# Mutating a nanobody against the gamma subunit of dissimilatory sulfite reductase

An aspartate on a helix stood out at this site on the bacterial dissimilatory-type sulfite reductase subunit gamma. Set among aromatic and aliphatic side chains, it hydrogen-bonded to the backbone of the starting nanobody's CDR3 loop. All structures and binding outcomes here came from computation, not from experiments.

Target sequence: MAVIEYEGATIELDDDGYLADMNTWNDTVANALAEREGLSPLTYDQLDILMFMRQFYQKHSFFPIVHAVCKNVRQPGDCVSDEFMDPVTAWKIAGLPKPDDEVIAYLKR

Starting nanobody: QVQLVESGGGVVQPGRSLRLSCAASGFTISDYLTGWYRQAPGKQRELVASINDAFDYTNYADSVKGRFTISRDNSKNTMYLQMNSLKPEDTAVYYCAKSRGKFYLSGDAYWGQGTQVTVSS

Modelled complex:
Amino acid sequence: MAVIEYEGATIELDDDGYLADMNTWNDTVANALAEREGLSPLTYDQLDILMFMRQFYQKHSFFPIVHAVCKNVRQPGDCVSDEFMDPVTAWKIAGLPKPDDEVIAYLKR
Amino acid sequence: QVQLVESGGGVVQPGRSLRLSCAASGFTISDYLTGWYRQAPGKQRELVASINDAFDYTNYADSVKGRFTISRDNSKNTMYLQMNSLKPEDTAVYYCAKSRGKFYLSGDAYWGQGTQVTVSS
Repeated sequence: MAVIEYEGATIELDDDGYLADMNTWNDTVANALAEREGLSPLTYDQLDILMFMRQFYQKHSFFPIVHAVCKNVRQPGDCVSDEFMDPVTAWKIAGLPKPDDEVIAYLKR
Repeated sequence: QVQLVESGGGVVQPGRSLRLSCAASGFTISDYLTGWYRQAPGKQRELVASINDAFDYTNYADSVKGRFTISRDNSKNTMYLQMNSLKPEDTAVYYCAKSRGKFYLSGDAYWGQGTQVTVSS
């Protein structure tokens, strides 16, 4: 478990660097997580992707297919890689629970 | 072409209720995250509640949880805010908002002109 400070907020991470409690996520937390990945400040297009991932997960409790992300946010088909380098980085910045190692290996290809 | 028109504000005593309406035109409200913001005198505009019912999503500011309920009537292209147990600190101009994208509300949102809510004894 780690704690980081960002713009007056105290942010708790698990041992794998994921947000400890997804319900504490907001714009400030999102930018703190993005800074750790070299992507701060987040753009409107990036935040739209992150919010879609969060709303999808809250409804379905699993990871959306990458092409479904870009289709739903009406962005180019490469939007996740263009905006976040890879889907796992986007998921982590969205403050969602760490996926199983098998899912992570698949998404990093 | 995007228009948001708020109504239902007024002057009420503490503990009373109001229901705000936001009539949307120029877009289909159910396709977007929409919400309510408020701005009290001398303060920054703050999010009160947001909804994307296609994803069963609602979000509330801590200060209004349990008292306010956001909802939509998609057949009327209209969003509502039911405000119960009103307090003087709820006094503000209330704005409805549409996300610029589909899932994220920010200062770049489309805004209505606002409706005044005043809670005074």

Numbering runs sequentially along each chain and follows no antibody scheme. That aspartate was the target's Asp48, and its partners were binder residues Lys102, Phe103 and Tyr104. Further along CDR3, Ser106 and Asp108 lay against the target's Tyr44, while CDR2 covered the region around the target's Gln55 and Lys59. Each variant was built on the running best and compared with it.

## Tyr104→Ile

Against the target, Tyr104→Ile made for a far worse predicted binder. The binder's tyrosine had hydrogen-bonded to the target's Asp27 and nestled against Tyr44, Leu47 and Met51. Isoleucine is shorter, branched and unable to make that side-chain bond, which may be why no reliable pose emerged.

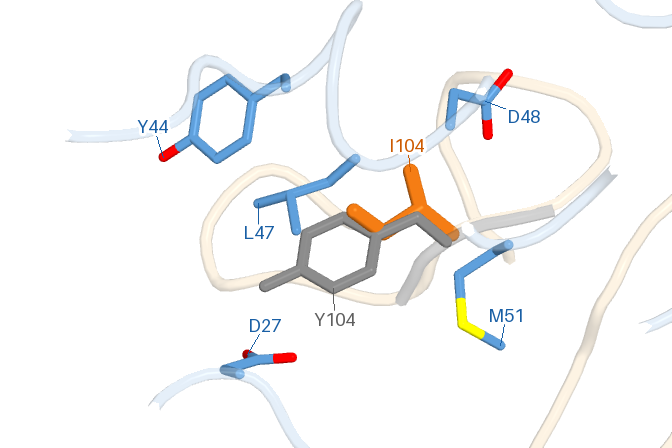
Tyr104→Ile overlaid on the earlier pose, with the old side chain gray, the new one orange, and target Asp27, Tyr44, Leu47, Asp48 and Met51 blue. Here and below, any dashes link polar atoms that lie close in one sampled model; a bond that most other predictions lack is treated as absent in the text.

## Asp108→Leu

With Asp108→Leu, the binder was expected to bind far less tightly. This CDR3 aspartate had both touched and hydrogen-bonded to the target's Tyr44. The variant could not be placed with confidence, perhaps because leucine offers the tyrosine no polar partner.

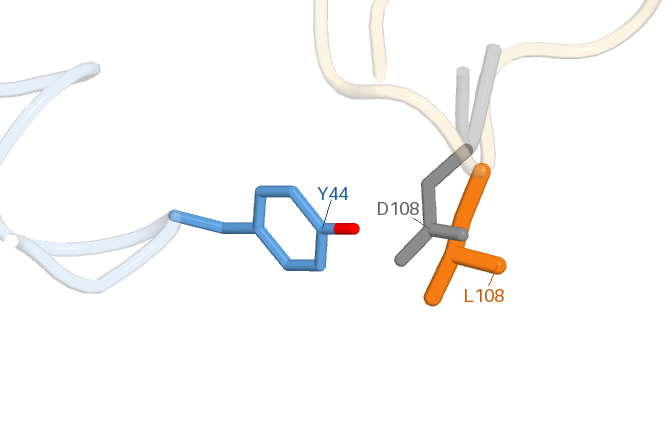
Asp108→Leu overlaid on the earlier pose beside target Tyr44.

## Asn52→Ser

Asn52→Ser on the binder sent predicted binding far below the running best. In CDR2, the asparagine had hydrogen-bonded to the target's Gln55. Serine might fall short of that partner or support the loop differently, but the variant's pose was too uncertain to tell.

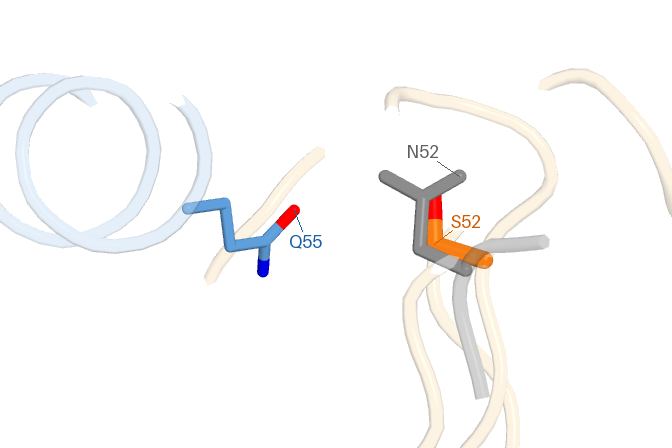
Asn52→Ser shown with target Gln55.

## Tyr57→Ser

If Tyr57→Ser were made, binding would probably be compromised. The CDR2 tyrosine had rested against the target's Gln55, offering a broad surface that serine presumably could not replace. No dependable pose was found, and the starting design remained the running best.

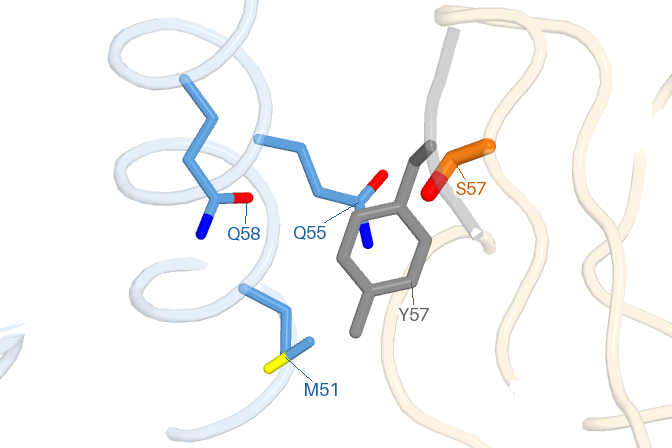
Tyr57→Ser near target Met51, Gln55 and Gln58.

## Gly101→Leu

With Gly101→Leu, predicted binding went up. The CDR3 glycine had only grazed the target's Asp48, whereas leucine settled against both Tyr44 and Asp48, plausibly filling unused space.

Contacts changed in CDR2 as well. The binder's Phe55 reached the target's His60, while the hydrogen bonds from binder Asn52 to target Gln55 and from the binder's Ala54 backbone to target Lys59 disappeared. Leu101 was carried forward.

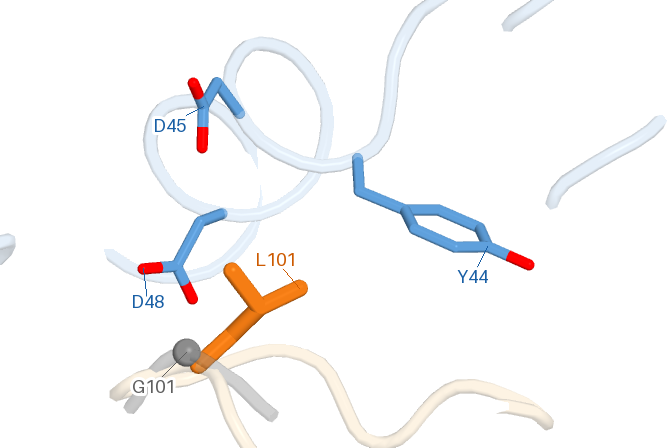
Gly101→Leu beside target Tyr44, Asp45 and Asp48.

## Phe103→Tyr

Phe103→Tyr made for a better predicted binder against the target. Either ring lay among the target's Asp48, Met51, Phe52, Gln55, Asn72 and Val73, with backbone hydrogen bonds to Asp48 and Gln55. A hydroxyl may suit this partly polar pocket, but no new contact explained the gain. Tyr103 joined Leu101 in the running best.

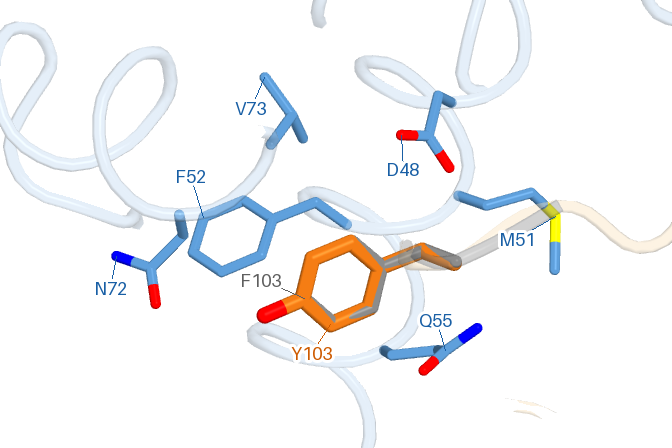
Phe103→Tyr among target Asp48, Met51, Phe52, Gln55, Asn72 and Val73.

## Asp56→Ala

With Asp56→Ala, the nanobody was expected to bind less tightly. In the running best, this CDR2 aspartate formed a salt bridge with the target's Lys59. Alanine made no lasting contact, so the missing charge pair was the likely cost, and Asp56 stayed.

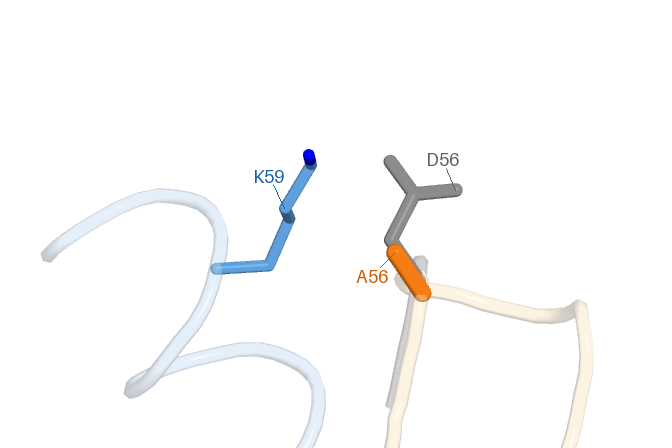
Asp56→Ala shown with target Lys59.

## Tyr104→Arg

Tyr104→Arg on the binder left computed binding far below the running best. Arginine could in principle pair with the target's Asp27, yet no convincing pose resulted. A flexible, charged chain was probably a poor substitute for a ring lying against the target's Tyr44, Leu47 and Met51.

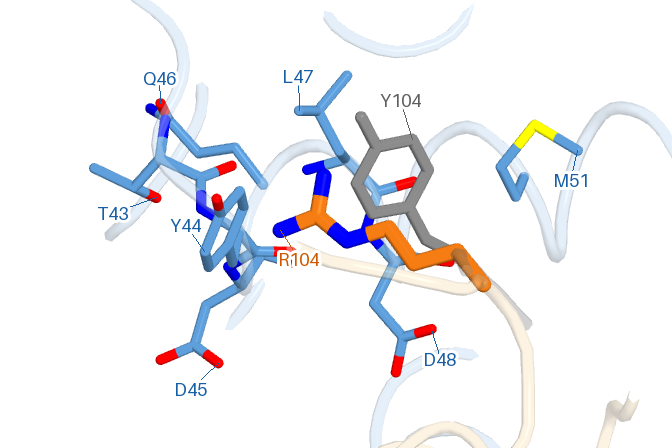
Tyr104→Arg overlaid on the earlier pose near target Tyr44, Asp45, Leu47, Asp48 and Met51.

## Tyr32→Gln

If Tyr32→Gln were made, binding would probably be improved. Neither side chain at this CDR1 position kept up a contact with the target, so the contacts did not explain the result. An indirect effect on the neighboring loops is one possibility. Gln32 was carried forward with Leu101 and Tyr103.

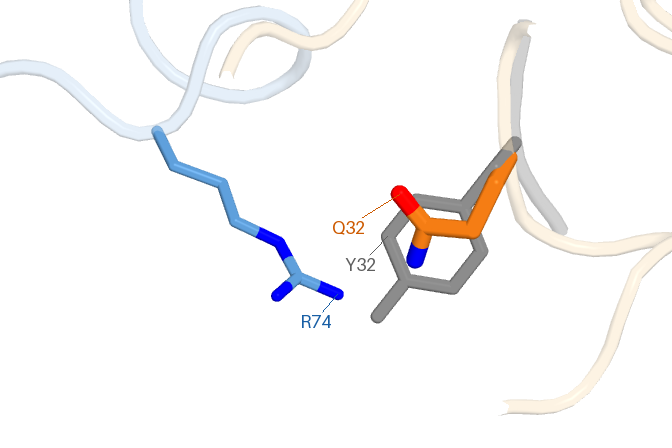
Tyr32→Gln shown with target Arg74.

## Leu101→Arg

With Leu101→Arg, predicted binding went down sharply. Arginine formed a salt bridge with the target's Asp45 and leaned on Asp48, but gave up leucine's contact with Tyr44. The binder's Lys102 also lost touch with the target's Val73. The new charge pair apparently could not repay the lost packing, which is plausible where water competes for charged groups.

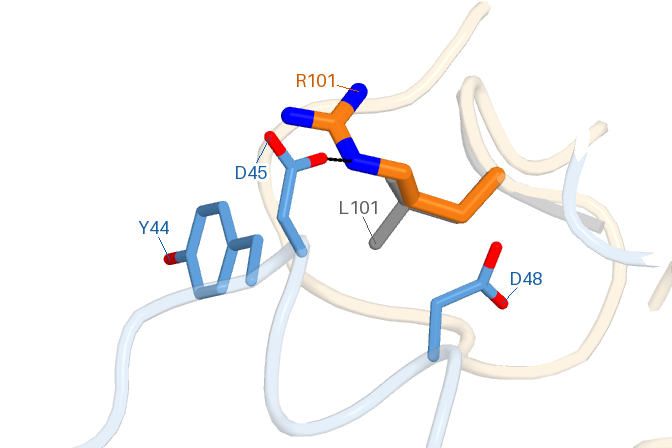
Leu101→Arg beside target Tyr44, Asp45 and Asp48.

## Tyr103→Phe

The reversion Tyr103→Phe made for a far worse predicted binder. Tyrosine had occupied the pocket around the target's Met51, Phe52, Asn72 and Val73, and without its hydroxyl the pose became uncertain. Phenylalanine had sat there stably while the binder still carried Tyr32, so the size of the penalty may depend on the rest of the sequence.

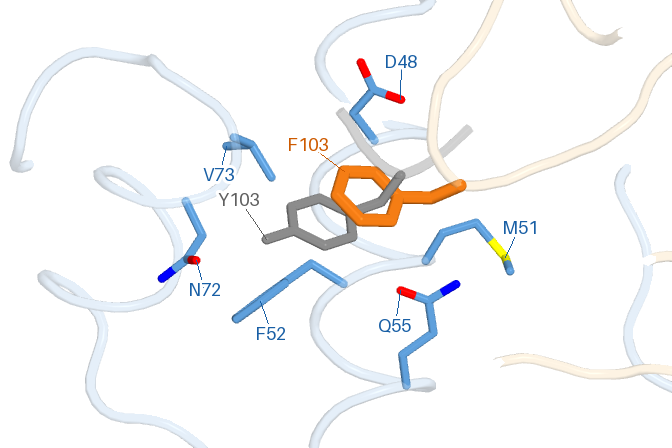
Tyr103→Phe among target Asp48, Met51, Phe52, Gln55, Asn72 and Val73.

## Tyr104→Phe

With Tyr104→Phe, the binder was expected to bind much less tightly. The mutation kept the ring and removed only the hydroxyl, yet no trustworthy pose remained. This suggested that the hydrogen bond to the target's Asp27 mattered, and that aromatic packing alone was not enough.

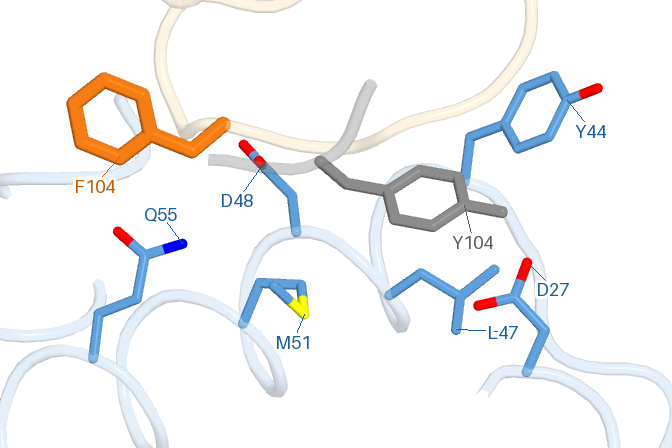
Tyr104→Phe overlaid on the earlier pose near target Asp27, Tyr44, Leu47 and Met51.

## Tyr103→Gln

Tyr103→Gln on the binder put modelled binding far under the running best, with no well-defined pose. Glutamine can hydrogen-bond, but lacks the ring that had met the target's Met51, Phe52 and Val73. Together with the phenylalanine result, this implied a preference for both a ring and a polar tip.

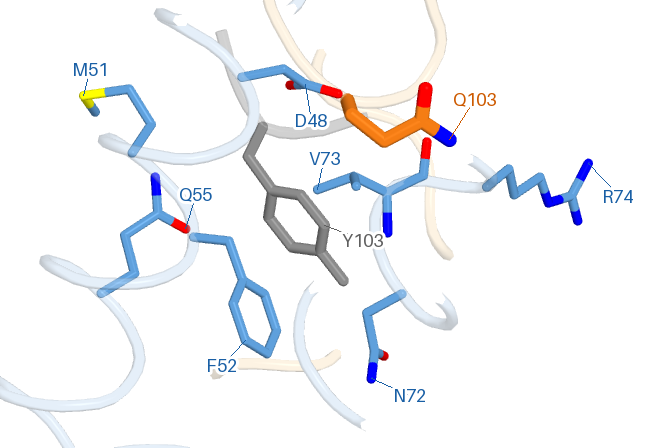
Tyr103→Gln overlaid on the earlier pose near target Met51, Phe52, Asn72 and Val73.

## Tyr57→Thr

If Tyr57→Thr were made, binding would probably be weakened. Threonine only brushed the target's Gln55, on which the tyrosine had rested. The binder's Tyr104 gained contact with target Asp48, but binder Phe55 left target His60, and binder Tyr103 lost its backbone hydrogen bond to Gln55. The large ring may therefore have helped seat both loops.

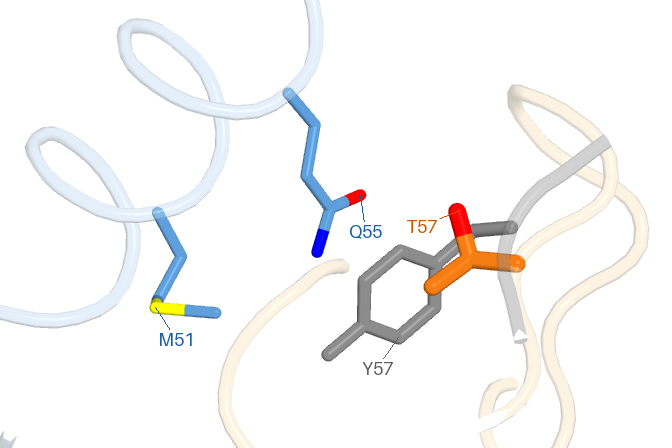
Tyr57→Thr beside target Met51 and Gln55.

## Leu101→Asn

With Leu101→Asn, computed binding fell steeply, and the complex could not be modelled reliably. Asparagine is close to leucine in size but polar, so it was probably a poor partner for the ring of the target's Tyr44. Like the arginine variant, it pointed to a preference for nonpolar contact here.

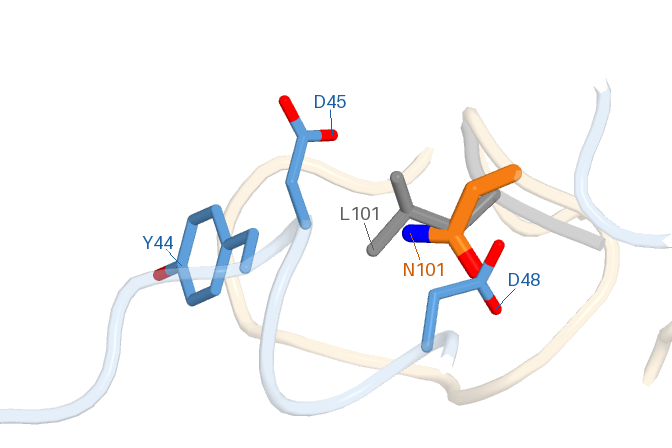
Leu101→Asn overlaid on the earlier pose beside target Tyr44, Asp45 and Asp48.

## Tyr57→Ser alongside Gln32, Leu101 and Tyr103

In this background, Tyr57→Ser made for a far worse predicted binder. Serine hydrogen-bonded to the target's Gln55 in place of the ring's packing, and binder Tyr104 picked up contact with target Asp48. As with threonine, however, binder Tyr103 lost its backbone bond to Gln55. The new hydrogen bond seemed a poor trade for those losses.

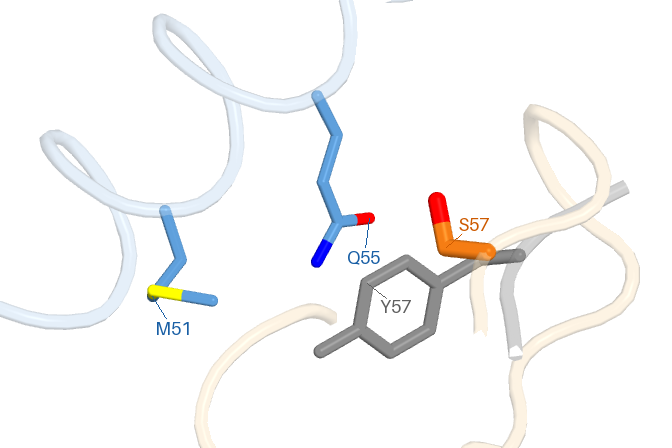
Tyr57→Ser beside target Met51 and Gln55.

## Tyr104→Gly

With Tyr104→Gly, the nanobody was expected to bind far less tightly. Glycine left no side chain to reach the target's Asp27 or cover Tyr44, Leu47 and Met51. It may also have loosened the backbone that bonded to the target's Asp48, though the pose was too doubtful to confirm this.

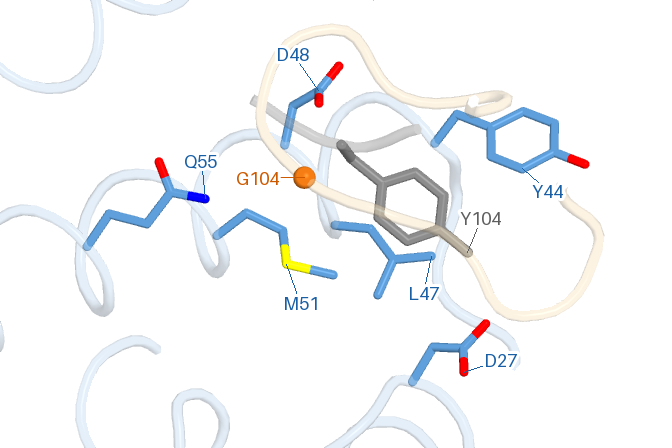
Tyr104→Gly among target Asp27, Tyr44, Leu47, Asp48, Met51 and Gln55.

## Tyr104→Ile alongside Gln32, Leu101 and Tyr103

Tyr104→Ile on this binder again dropped predicted binding far below the running best, without a credible pose. The mutations carried forward apparently could not compensate for losing the ring and its hydroxyl's bond to the target's Asp27.

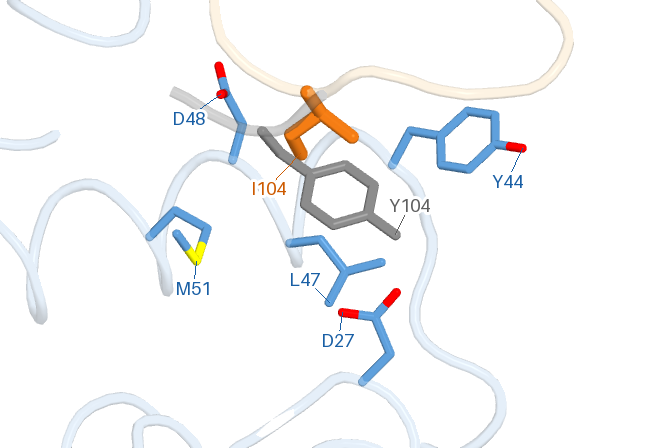
Tyr104→Ile overlaid on the earlier pose near target Asp27, Tyr44, Leu47, Asp48 and Met51.

## The design with Tyr32→Gln, Gly101→Leu and Phe103→Tyr

The overall best design combined Tyr32→Gln, Gly101→Leu and Phe103→Tyr. It was predicted to bind far better than the starting nanobody, and its interface was modelled with confidence.

Final sequence: QVQLVESGGGVVQPGRSLRLSCAASGFTISDQLTGWYRQAPGKQRELVASINDAFDYTNYADSVKGRFTISRDNSKNTMYLQMNSLKPEDTAVYYCAKSRLKYYLSGDAYWGQGTQVTVSS

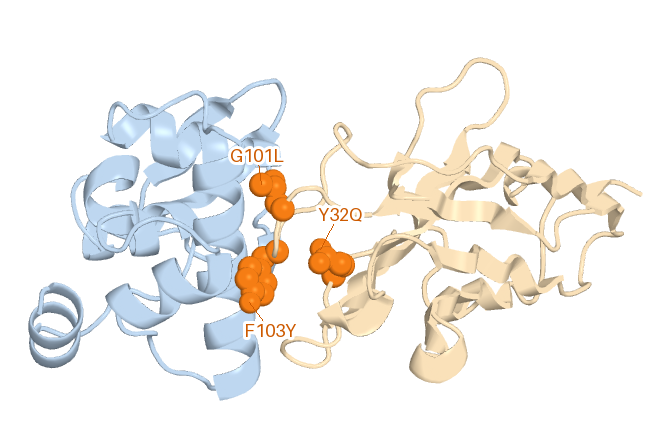
The final complex, with the target pale blue, the binder pale orange, and the side chains of Gln32, Leu101 and Tyr103 as orange spheres.

## What this target wants from a binder

The predictions favored a CDR3 whose backbone at positions 102 to 104 hydrogen-bonded to the target's Asp48, with tyrosines at 103 and 104. Tyr103 filled the pocket lined by the target's Met51, Phe52, Asn72 and Val73. Tyr104 covered the target's Tyr44, Leu47 and Met51 while bonding to Asp27. Around the target's Tyr44, nonpolar leucine was preferred at binder position 101 and aspartate over leucine at 108.

In CDR2, the models favored a large ring at 57 against the target's Gln55 and a negative charge at 56 opposite Lys59. Asparagine beat serine at 52, although its hydrogen bond did not persist. The binder's Phe55 made broad contact but was never varied. In CDR1, glutamine was favored over tyrosine at 32 for reasons the contacts did not reveal.

The predictions argued against replacing either of those CDR3 tyrosines, even with phenylalanine, shrinking residue 57, removing the charge at 56, or putting a polar or charged side chain at 101. They also cautioned against giving up packing to gain a salt bridge or hydrogen bond, a trade that lowered predicted binding at both 101 and 57.